Q: What is the target, and where does the binder sit?

A: It is bacterial dihydrofolate reductase, the enzyme that regenerates tetrahydrofolate. The site spans a helix, a strand and nearby loops, with exposed hydrophobic side chains bordered by charged ones. Structures and binding changes here are all computed, not measured.

Q: The target sequence is MGVSISLVVAAATNNAIGKDGKMPWHLPNDMKHFKNVTWGMPVVMGRKTFESLGKVLPGRKNIVISRQSGWQVEGTVGVRSIDDALFVAKETDAKEIMVIGGGEIYKTLFDKAKRIYLTRVEAEPEGDTFFPSLDPKDWYLVSQKNHEADEKNAYNYSFQVWERI

The starting 72-residue minibinder is SEEKLEELSKNMKYYNKEFVKAFLKGLRKKVGEDKKPTKEDVEEYVDEKGEELGYSEEEKEELKKMLLVMLQ

Backbone model:
């Protein structure tokens, strides 16, 4: 039975995840990784995160949290609260609910999450939105795959999977 | 019907067609997929789940209305 909540996030070494509503980097390989990791699962996000993506993510149920009355976008399920988002996600019968931001939603669901797909970006940008630190007493690093910067990806980064102990 | 629900949802305060469709899926699981939910089934389910989700009485009434239209 059990459905689990997973967070999918890219965070710098200083834990920054955003500034002025945008990611402080452009990493095409992280965007590809994010799409692969979330494929086929319900994705839960805030309205600002949805607008940053600029499109409905194919192959998965897009659940968008907005307090704006009457918010509707074709291809998505608009909801007014995190609890409504989780209700909709659970009705898909998927094994994982993929939370993809933003910062307030990560913060609210952090204690309920059992897995984090973390892209660690080797940068220390100025940020106004941060991801919580992972206490090693609470979280275990399951895997890590390191990548060097290249012509299209300006920073070194690693794809990490963390699970709650 | 979805057509009537789509038109109705344009004037609703709290819920939209896609959320109502997800809520109906949960109702059908409770009642049994081979049965048509009754008005009483809708009211009981909305009251129960609305309490769990923290809905006001006005919110519950809108949701009941939208579900009943969908089931026509």
């Amino acid at each position: 039975m059990g459905v689990s909540i997973s967070l999918v996030v890219a965070a710098a070494t200083n834990n920054a995840i955003g500034k002025d509503g945008k990611m402080p980097w452009h990493l095409p390989n992280d965007m590809k990784h994010f799409k692969n990791v979330t494929w086929g699962m319900p994705v839960v996000m805030g309205r600002k995160t949805f607008e940053s993506l600029g499109k409905v993510l194919p192959g998965r149920k897009n659940i968008v949290i907005s307090r704006q009355s009457g918010w509707q976008v074709e291809g998505t399920v608009g909801v007014r609260s995190i609890d409504d988002a989780l209700f909709v996600a659970k009705e898909t019968d998927a094994k994982e609910i993929m939370v993809i931001g933003g910062g307030e939603i990560y913060k609210t669901l952090f204690d309920k999450a059992k897995r984090i797909y973390l892209t660690r970006v080797e940068a220390e940008p100025e940020g106004d939105t941060f991801f919580p630190s992972l206490d090693p007493k609470d979280w275990y690093l399951v895997s890590q795959k390191n990548h060097e910067a290249d012509e299209k990806n300006a920073y070194n980064y690693s794809f990490q999977v963390w699970e709650r102990i | 019907s979805e057509e009537k629900l789509e038109e109705l949802s344009k004037n609703m305060k709290y819920y939209n067609k896609e959320f109502v469709k997800a809520f109906l899926k949960g109702l059908r699981k409770k009642v049994g997929e081979d049965k048509k939910p009754t008005k009483e089934d809708v009211e009981e389910y909305v009251d129960e789940k609305g309490e769990e989700l923290g809905y006001s009485e006005e919110e519950k009434e809108e949701l009941k209305k939208m579900l009943l239209v969908m089931l026509q």

Every replacement is in the binder. Loop residue Asn16 touches target Gln72 and hydrogen-bonds to the backbone of target Gly78. What would you anticipate from Asn16Ser?

A: Essentially no change in predicted binding, so the starting design remains the current lead. Serine keeps those contacts, suggesting that either small polar side chain can serve. Binder Lys17 gains a backbone hydrogen bond to Gln72, while binder Lys25 loses packing against target Glu91.

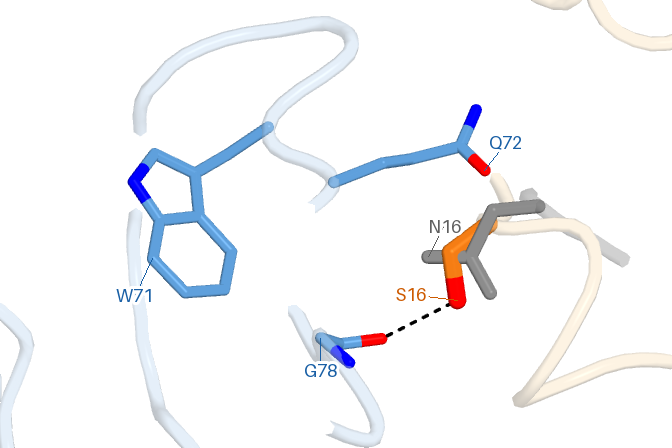
Asn16Ser near target Trp71, Gln72 and Gly78, with the old side chain gray, the new one orange and target residues blue. Only one of the repeated predictions is pictured each time, with dashes for its possible hydrogen bonds; the description keeps to bonds found in a majority of the models.

Q: In the binder's loops, Tyr14 lies against target Arg80 with a backbone hydrogen bond, and Tyr55 touches and hydrogen-bonds to target Asp84. True or false: Tyr14Glu/Tyr55Gln would outperform the current lead.

A: False, it is predicted to underperform badly. The mutant has no reliable modelled placement, so its contacts are unknown. Losing both rings may remove important support, but their effects cannot be separated.

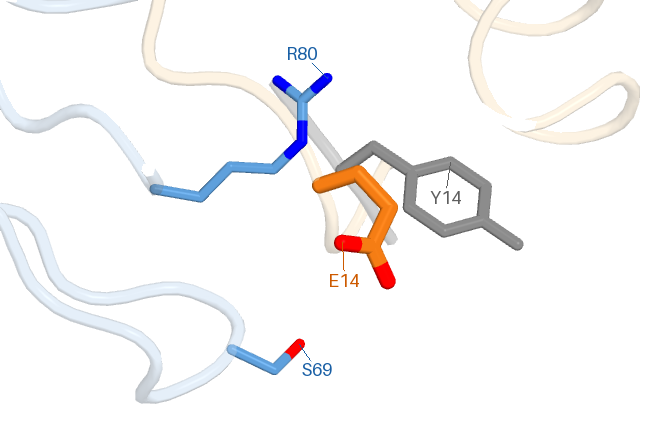
Tyr14Glu near target Ser69 and Arg80.

Q: Loop residue Tyr15 hydrogen-bonds to target Arg80. Is Tyr15Gln bad news?

A: Yes, predicted binding suffers. Glutamine only grazes Arg80, and binder Tyr14 stops packing there. Binder Asn16 rests against target Gly78 but loses its hydrogen bond and its contact with target Gln72. The tyrosine probably helps position this whole loop.

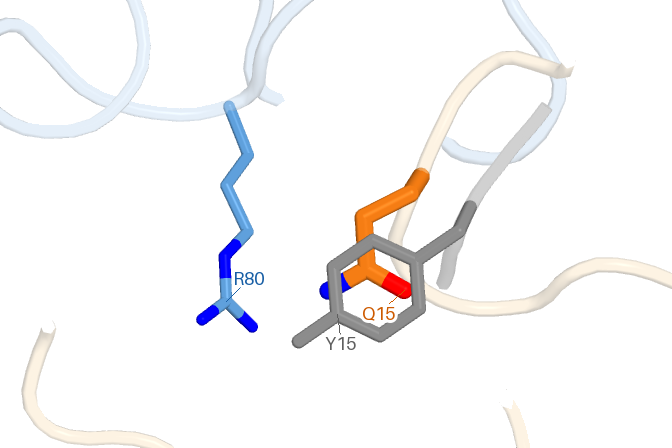
Tyr15Gln near target Arg80.

Q: Lys25, in helix 2, leans on target Glu91 and hydrogen-bonds to its backbone. Would one expect Lys25Trp to bind less well than the current lead?

A: Yes, weaker binding is expected. Tryptophan still touches Glu91, but the hydrogen bond goes. A flexible, positive side chain likely suits this acidic edge better.

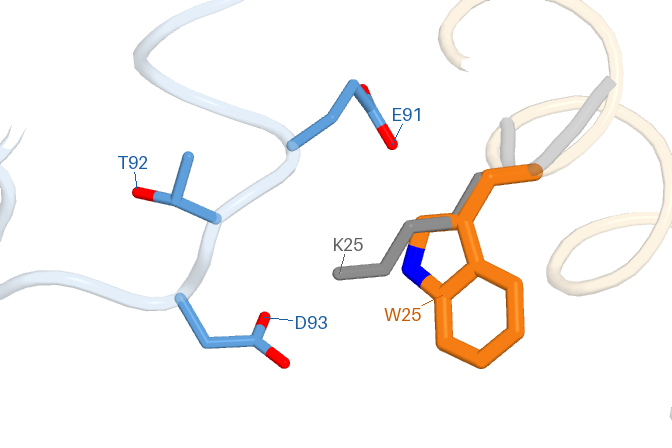
Lys25Trp near target Glu91, Thr92 and Asp93.

Q: Gly26 in helix 2 just brushes target Glu91, and Asp41 in helix 3 has no lasting target contact. What would you anticipate from Gly26Ala/Asp41Glu?

A: A predicted improvement, and this becomes the current lead. Ala26 nestles against target Phe87 and Glu91, while Glu41 stays off the interface. The added methyl plausibly fills a gap, and both replacements generally favor helices, so neither gets sole credit.

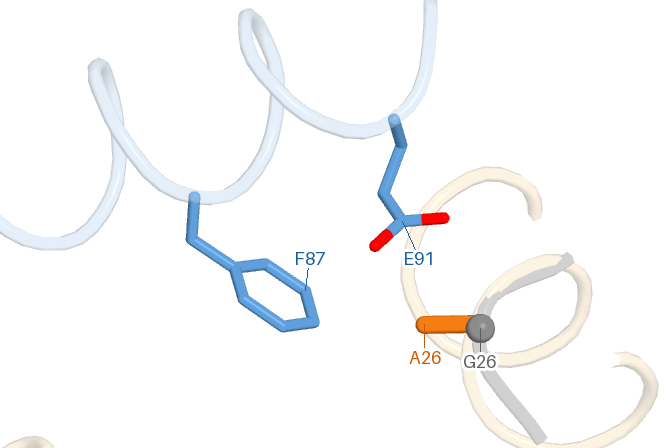
Gly26Ala near target Phe87 and Glu91.

Q: Loop residue Met12 makes no consistent target contact, and Tyr45 in helix 3 grazes target Phe87. True or false: Met12Gln/Tyr45Leu would outperform the current lead.

A: False, predicted binding falls sharply. Neither new residue holds a target contact. So small an interface change does not explain the drop; the original residues may support the binder's own fold.

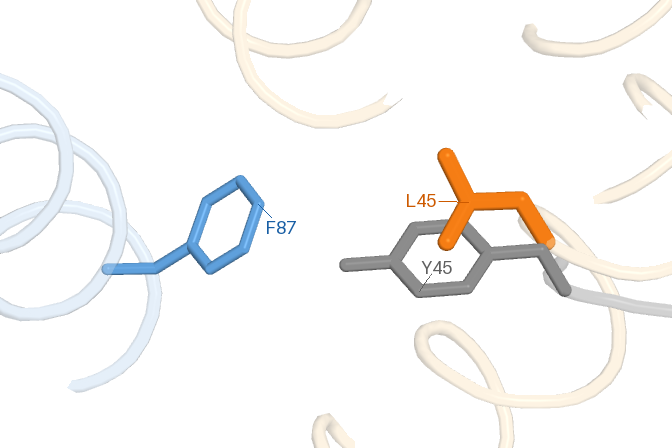
Tyr45Leu near target Phe87.

Q: Asn16 still touches target Gln72 and hydrogen-bonds to target Gly78. With Ala26 and Glu41 present, is Asn16Ser bad news?

A: No, predicted binding rises, and this becomes the current lead. Serine keeps both interactions and also settles against Gly78. Binder Lys17 gains a backbone hydrogen bond to Gln72, while binder Tyr14 loses its own to target Arg80. The shorter side chain may allow a closer fit, though the earlier tie suggests that any benefit depends on context.

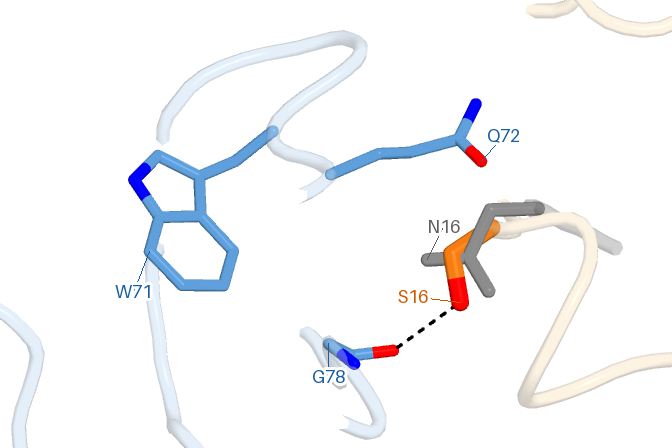
Asn16Ser near target Trp71, Gln72 and Gly78.

Q: In helix 2, Lys17 makes that backbone bond to target Gln72, and Phe19 sits among target Val79, Asp84, Phe87 and Val88. Would one expect Lys17Thr/Phe19Ile to bind less well?

A: Yes, much weaker binding is expected. Thr17 loses its hold on the target, and Ile19 reaches only Asp84 and Val88. Binder Ser16 and Ala22 also lose packing, although binder Lys25 gains a salt bridge to target Asp93. Isoleucine probably underfills the hydrophobic patch, but threonine may share the blame.

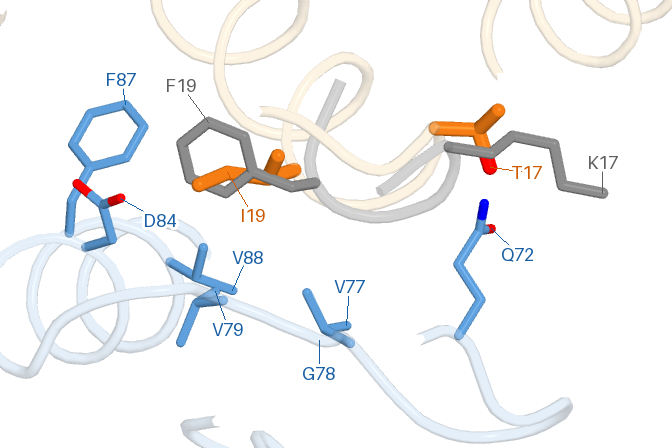
Lys17Thr/Phe19Ile near target Gln72, Val79, Asp84, Phe87 and Val88.

Q: Leu24, in helix 2, has no regular contact with the target. What would you anticipate from Leu24Phe?

A: Essentially no predicted change, and the current lead stays. Phenylalanine does not engage the target either, which probably explains the tie. Binder Lys29 loses its salt bridge to target Asp93 without evident cost.

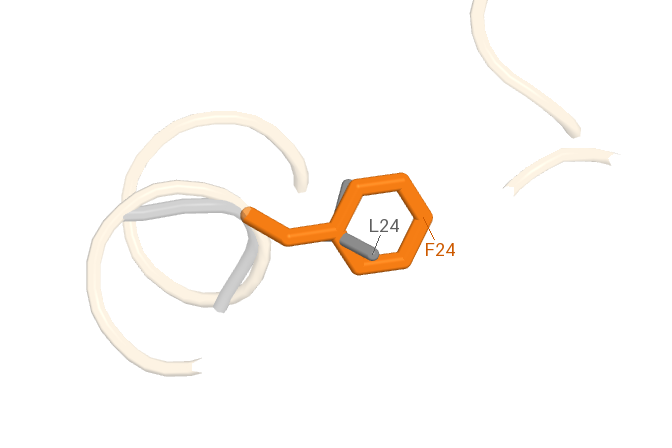
Leu24Phe, with no target residue close enough to be drawn.

Q: Glu18 in helix 2 rests on target Val77, and Leu53 in helix 3 on target Asp83 and Phe87. True or false: Glu18Gln/Leu53Tyr would outperform the current lead.

A: False, it is predicted to underperform. Both new residues keep the same partners, so the contacts offer no explanation. The lost charge or the bulkier ring could be responsible.

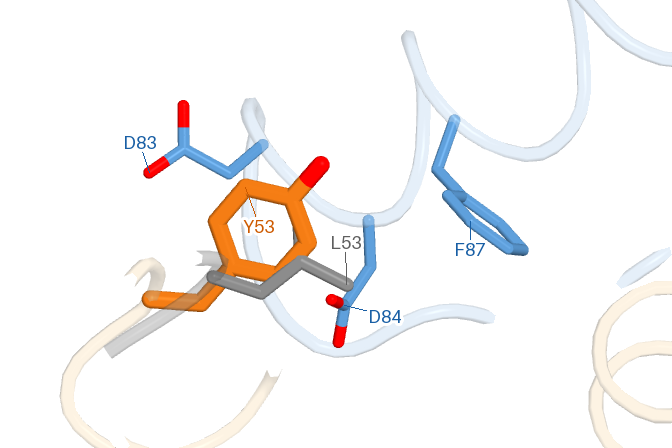
Leu53Tyr near target Asp83, Asp84 and Phe87.

Q: Tyr14 lies along target Arg80, and Lys17 bonds through its backbone to target Gln72. Is Tyr14Glu/Lys17Gln bad news?

A: Yes, predicted binding suffers. Glu14 forms a salt bridge with Arg80, and Gln17 keeps the backbone bond. An exposed charge pair may be worth less than a ring against arginine, which fits the earlier Glu14 mutant, though neither isolates that replacement.

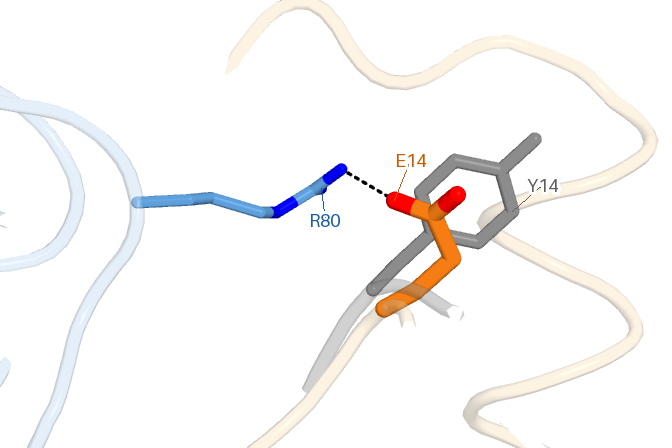
Tyr14Glu near target Arg80.

Q: In helix 2, Ala22 touches target Val88, while Arg28 has no stable target contact. Would one expect Ala22Val/Arg28Lys to bind less well?

A: No, better binding is expected, and this becomes the current lead. Val22 reaches target Glu91 as well as Val88, and Lys28 stays off the interface. Binder Ser9 gains a backbone hydrogen bond to target Gln72, while binder Glu59 loses its salt bridge to target Arg80. Valine plausibly fills spare room, though its effect is not isolated.

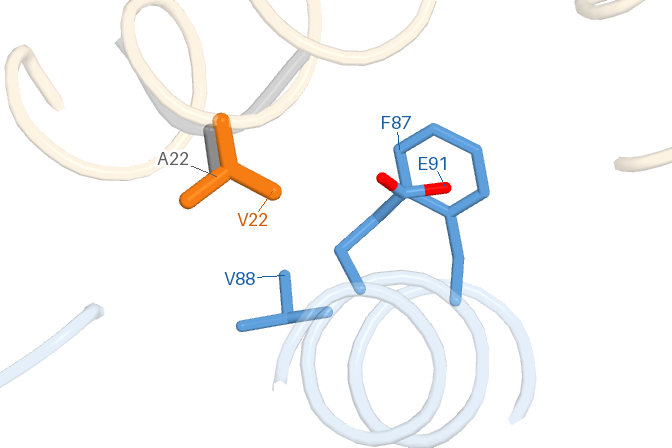
Ala22Val near target Phe87, Val88 and Glu91.

Q: Glu18 touches target Val77, and Val22 meets target Val88 and Glu91. What would you anticipate from Glu18Lys/Val22Ala?

A: A large predicted decline. Lys18 still touches Val77, but Ala22 only skims target Phe87 and Val88. Binder Ser9 loses its backbone bond, and binder Glu59 regains its salt bridge. This fits a need for bulk at position 22, although the charge reversal at 18 may also hurt.

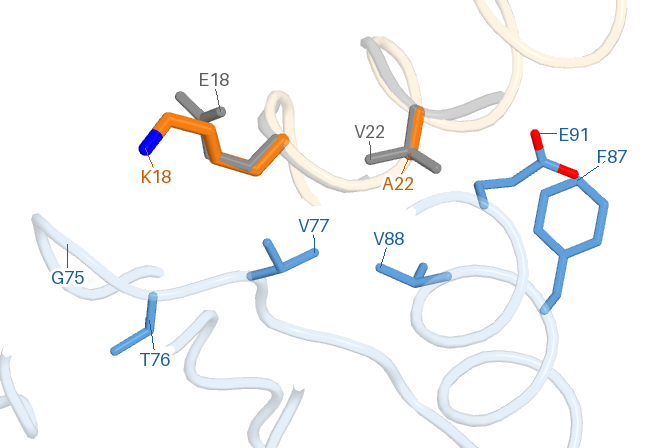
Glu18Lys/Val22Ala near target Val77, Phe87, Val88 and Glu91.

Q: Phe19 meets target Val79, Asp84, Phe87 and Val88, and Phe23, a helical turn along, also touches Phe87. True or false: Phe19Leu/Phe23Tyr would outperform the current lead.

A: False, it is predicted to underperform. Leu19 retains only Val79. Tyr23 stays on Phe87, which gains contact with binder Val22 but loses binder Leu53. As with isoleucine, a smaller side chain at 19 seems to cover the patch poorly, though the new hydroxyl at 23 could contribute.

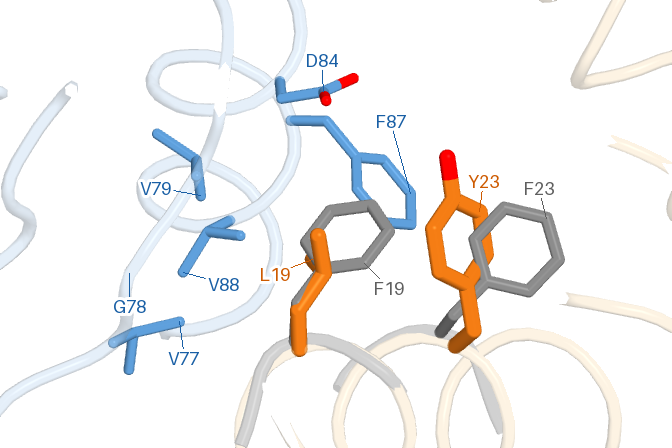
Phe19Leu/Phe23Tyr near target Val79, Asp84, Phe87 and Val88.

Q: Glu59, in helix 4, now only brushes target Arg80. Is Glu59Thr bad news?

A: Yes, predicted binding suffers greatly. Threonine makes no lasting target contact, and binder Lys13 loses a backbone hydrogen bond to target Ser69. Those changes hardly account for the size of the loss. Glutamate may attract Arg80 from a distance, or threonine may unsettle the helix.

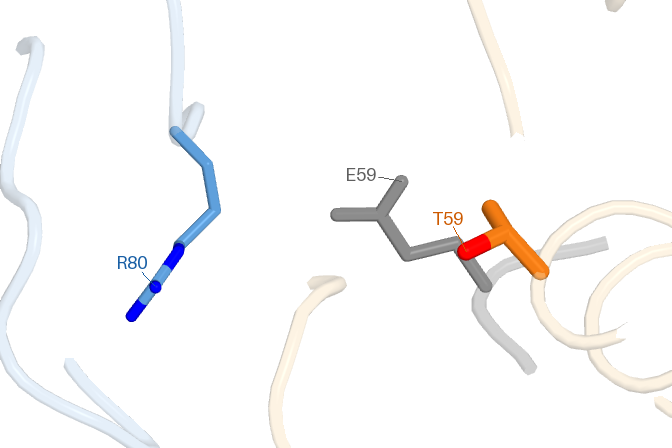
Glu59Thr near target Arg80.

Q: Phe23 and Leu53 both press on target Phe87, and Leu53 also meets target Asp83. Would one expect Phe23Trp/Leu53His to bind less well?

A: Yes, weaker binding is expected. Both still touch Phe87, but His53 loses Asp83. Binder Val22 gains contact with Phe87 while binder Lys49 loses it, and binder Ser9 loses its backbone bond to target Gln72. A larger ring and a more polar neighbor may fit poorly around Phe87.

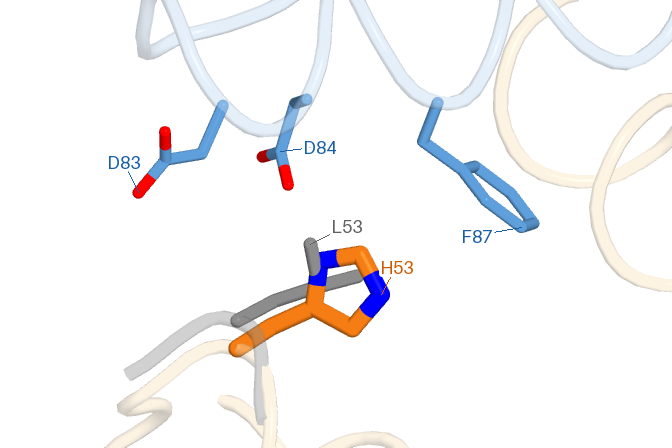
Leu53His near target Asp83, Asp84 and Phe87.

Q: Phe23 rests against target Phe87, and Tyr55 touches and hydrogen-bonds to target Asp84. What would you anticipate from Phe23Leu/Tyr55Phe?

A: A predicted decline. Leu23 keeps Phe87, but Phe55, lacking the hydroxyl, only grazes Asp84. Binder Ala26 loses target Glu91, while binder Tyr15 and Glu59 gain contacts with target Arg80. The missing hydrogen bond is a likely cost, consistent with the earlier Gln55 mutant, but neither changes position 55 alone.

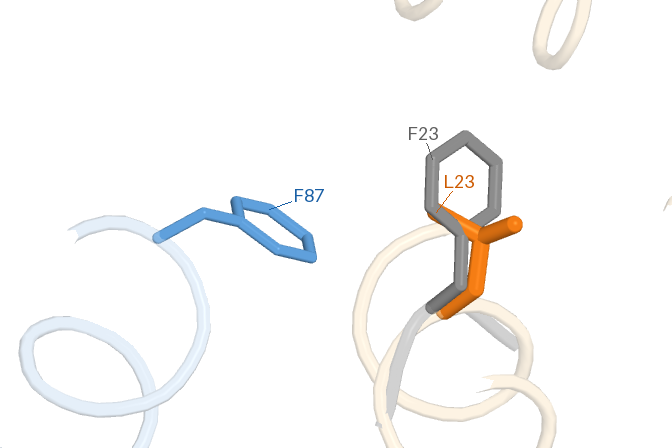
Phe23Leu near target Phe87.

Q: Which design is best overall?

A: The one carrying Asn16Ser/Ala22Val/Gly26Ala/Arg28Lys/Asp41Glu. It has a confidently modelled interface and is predicted to bind far better than the starting design.

Its sequence is SEEKLEELSKNMKYYSKEFVKVFLKALKKKVGEDKKPTKEEVEEYVDEKGEELGYSEEEKEELKKMLLVMLQ

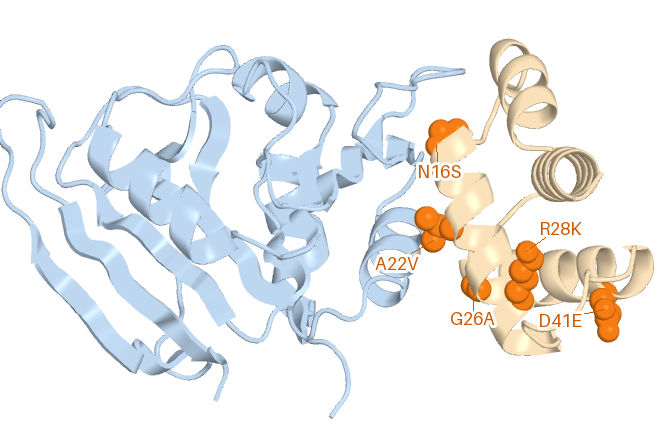
The final complex, with the target pale blue, the binder pale orange and side chains that differ from the start as orange spheres.

Q: What does this target want from a binder?

A: The predictions favor close hydrophobic coverage of target Val79, Phe87 and Val88. On the binder, that means phenylalanines at 19 and 23, leucine at 53, and modest gap fillers, valine at 22 and alanine at 26.

Around that patch, they favor binder Ser16 against the backbone of target Gly78, and binder Tyr55 hydrogen-bonding to target Asp84. They also favor binder tyrosines at 14 and 15 and glutamate at 59 near target Arg80, and binder lysines at 25 and 29 by the acidic edge around target Glu91.

They argue against shrinking binder Phe19 or Val22, trading the loop tyrosines for nonaromatic polar residues, or putting tryptophan at 25. Binder Met12, Glu18 and Tyr45 are also best kept, although, as for many of these positions, the evidence comes from paired replacements.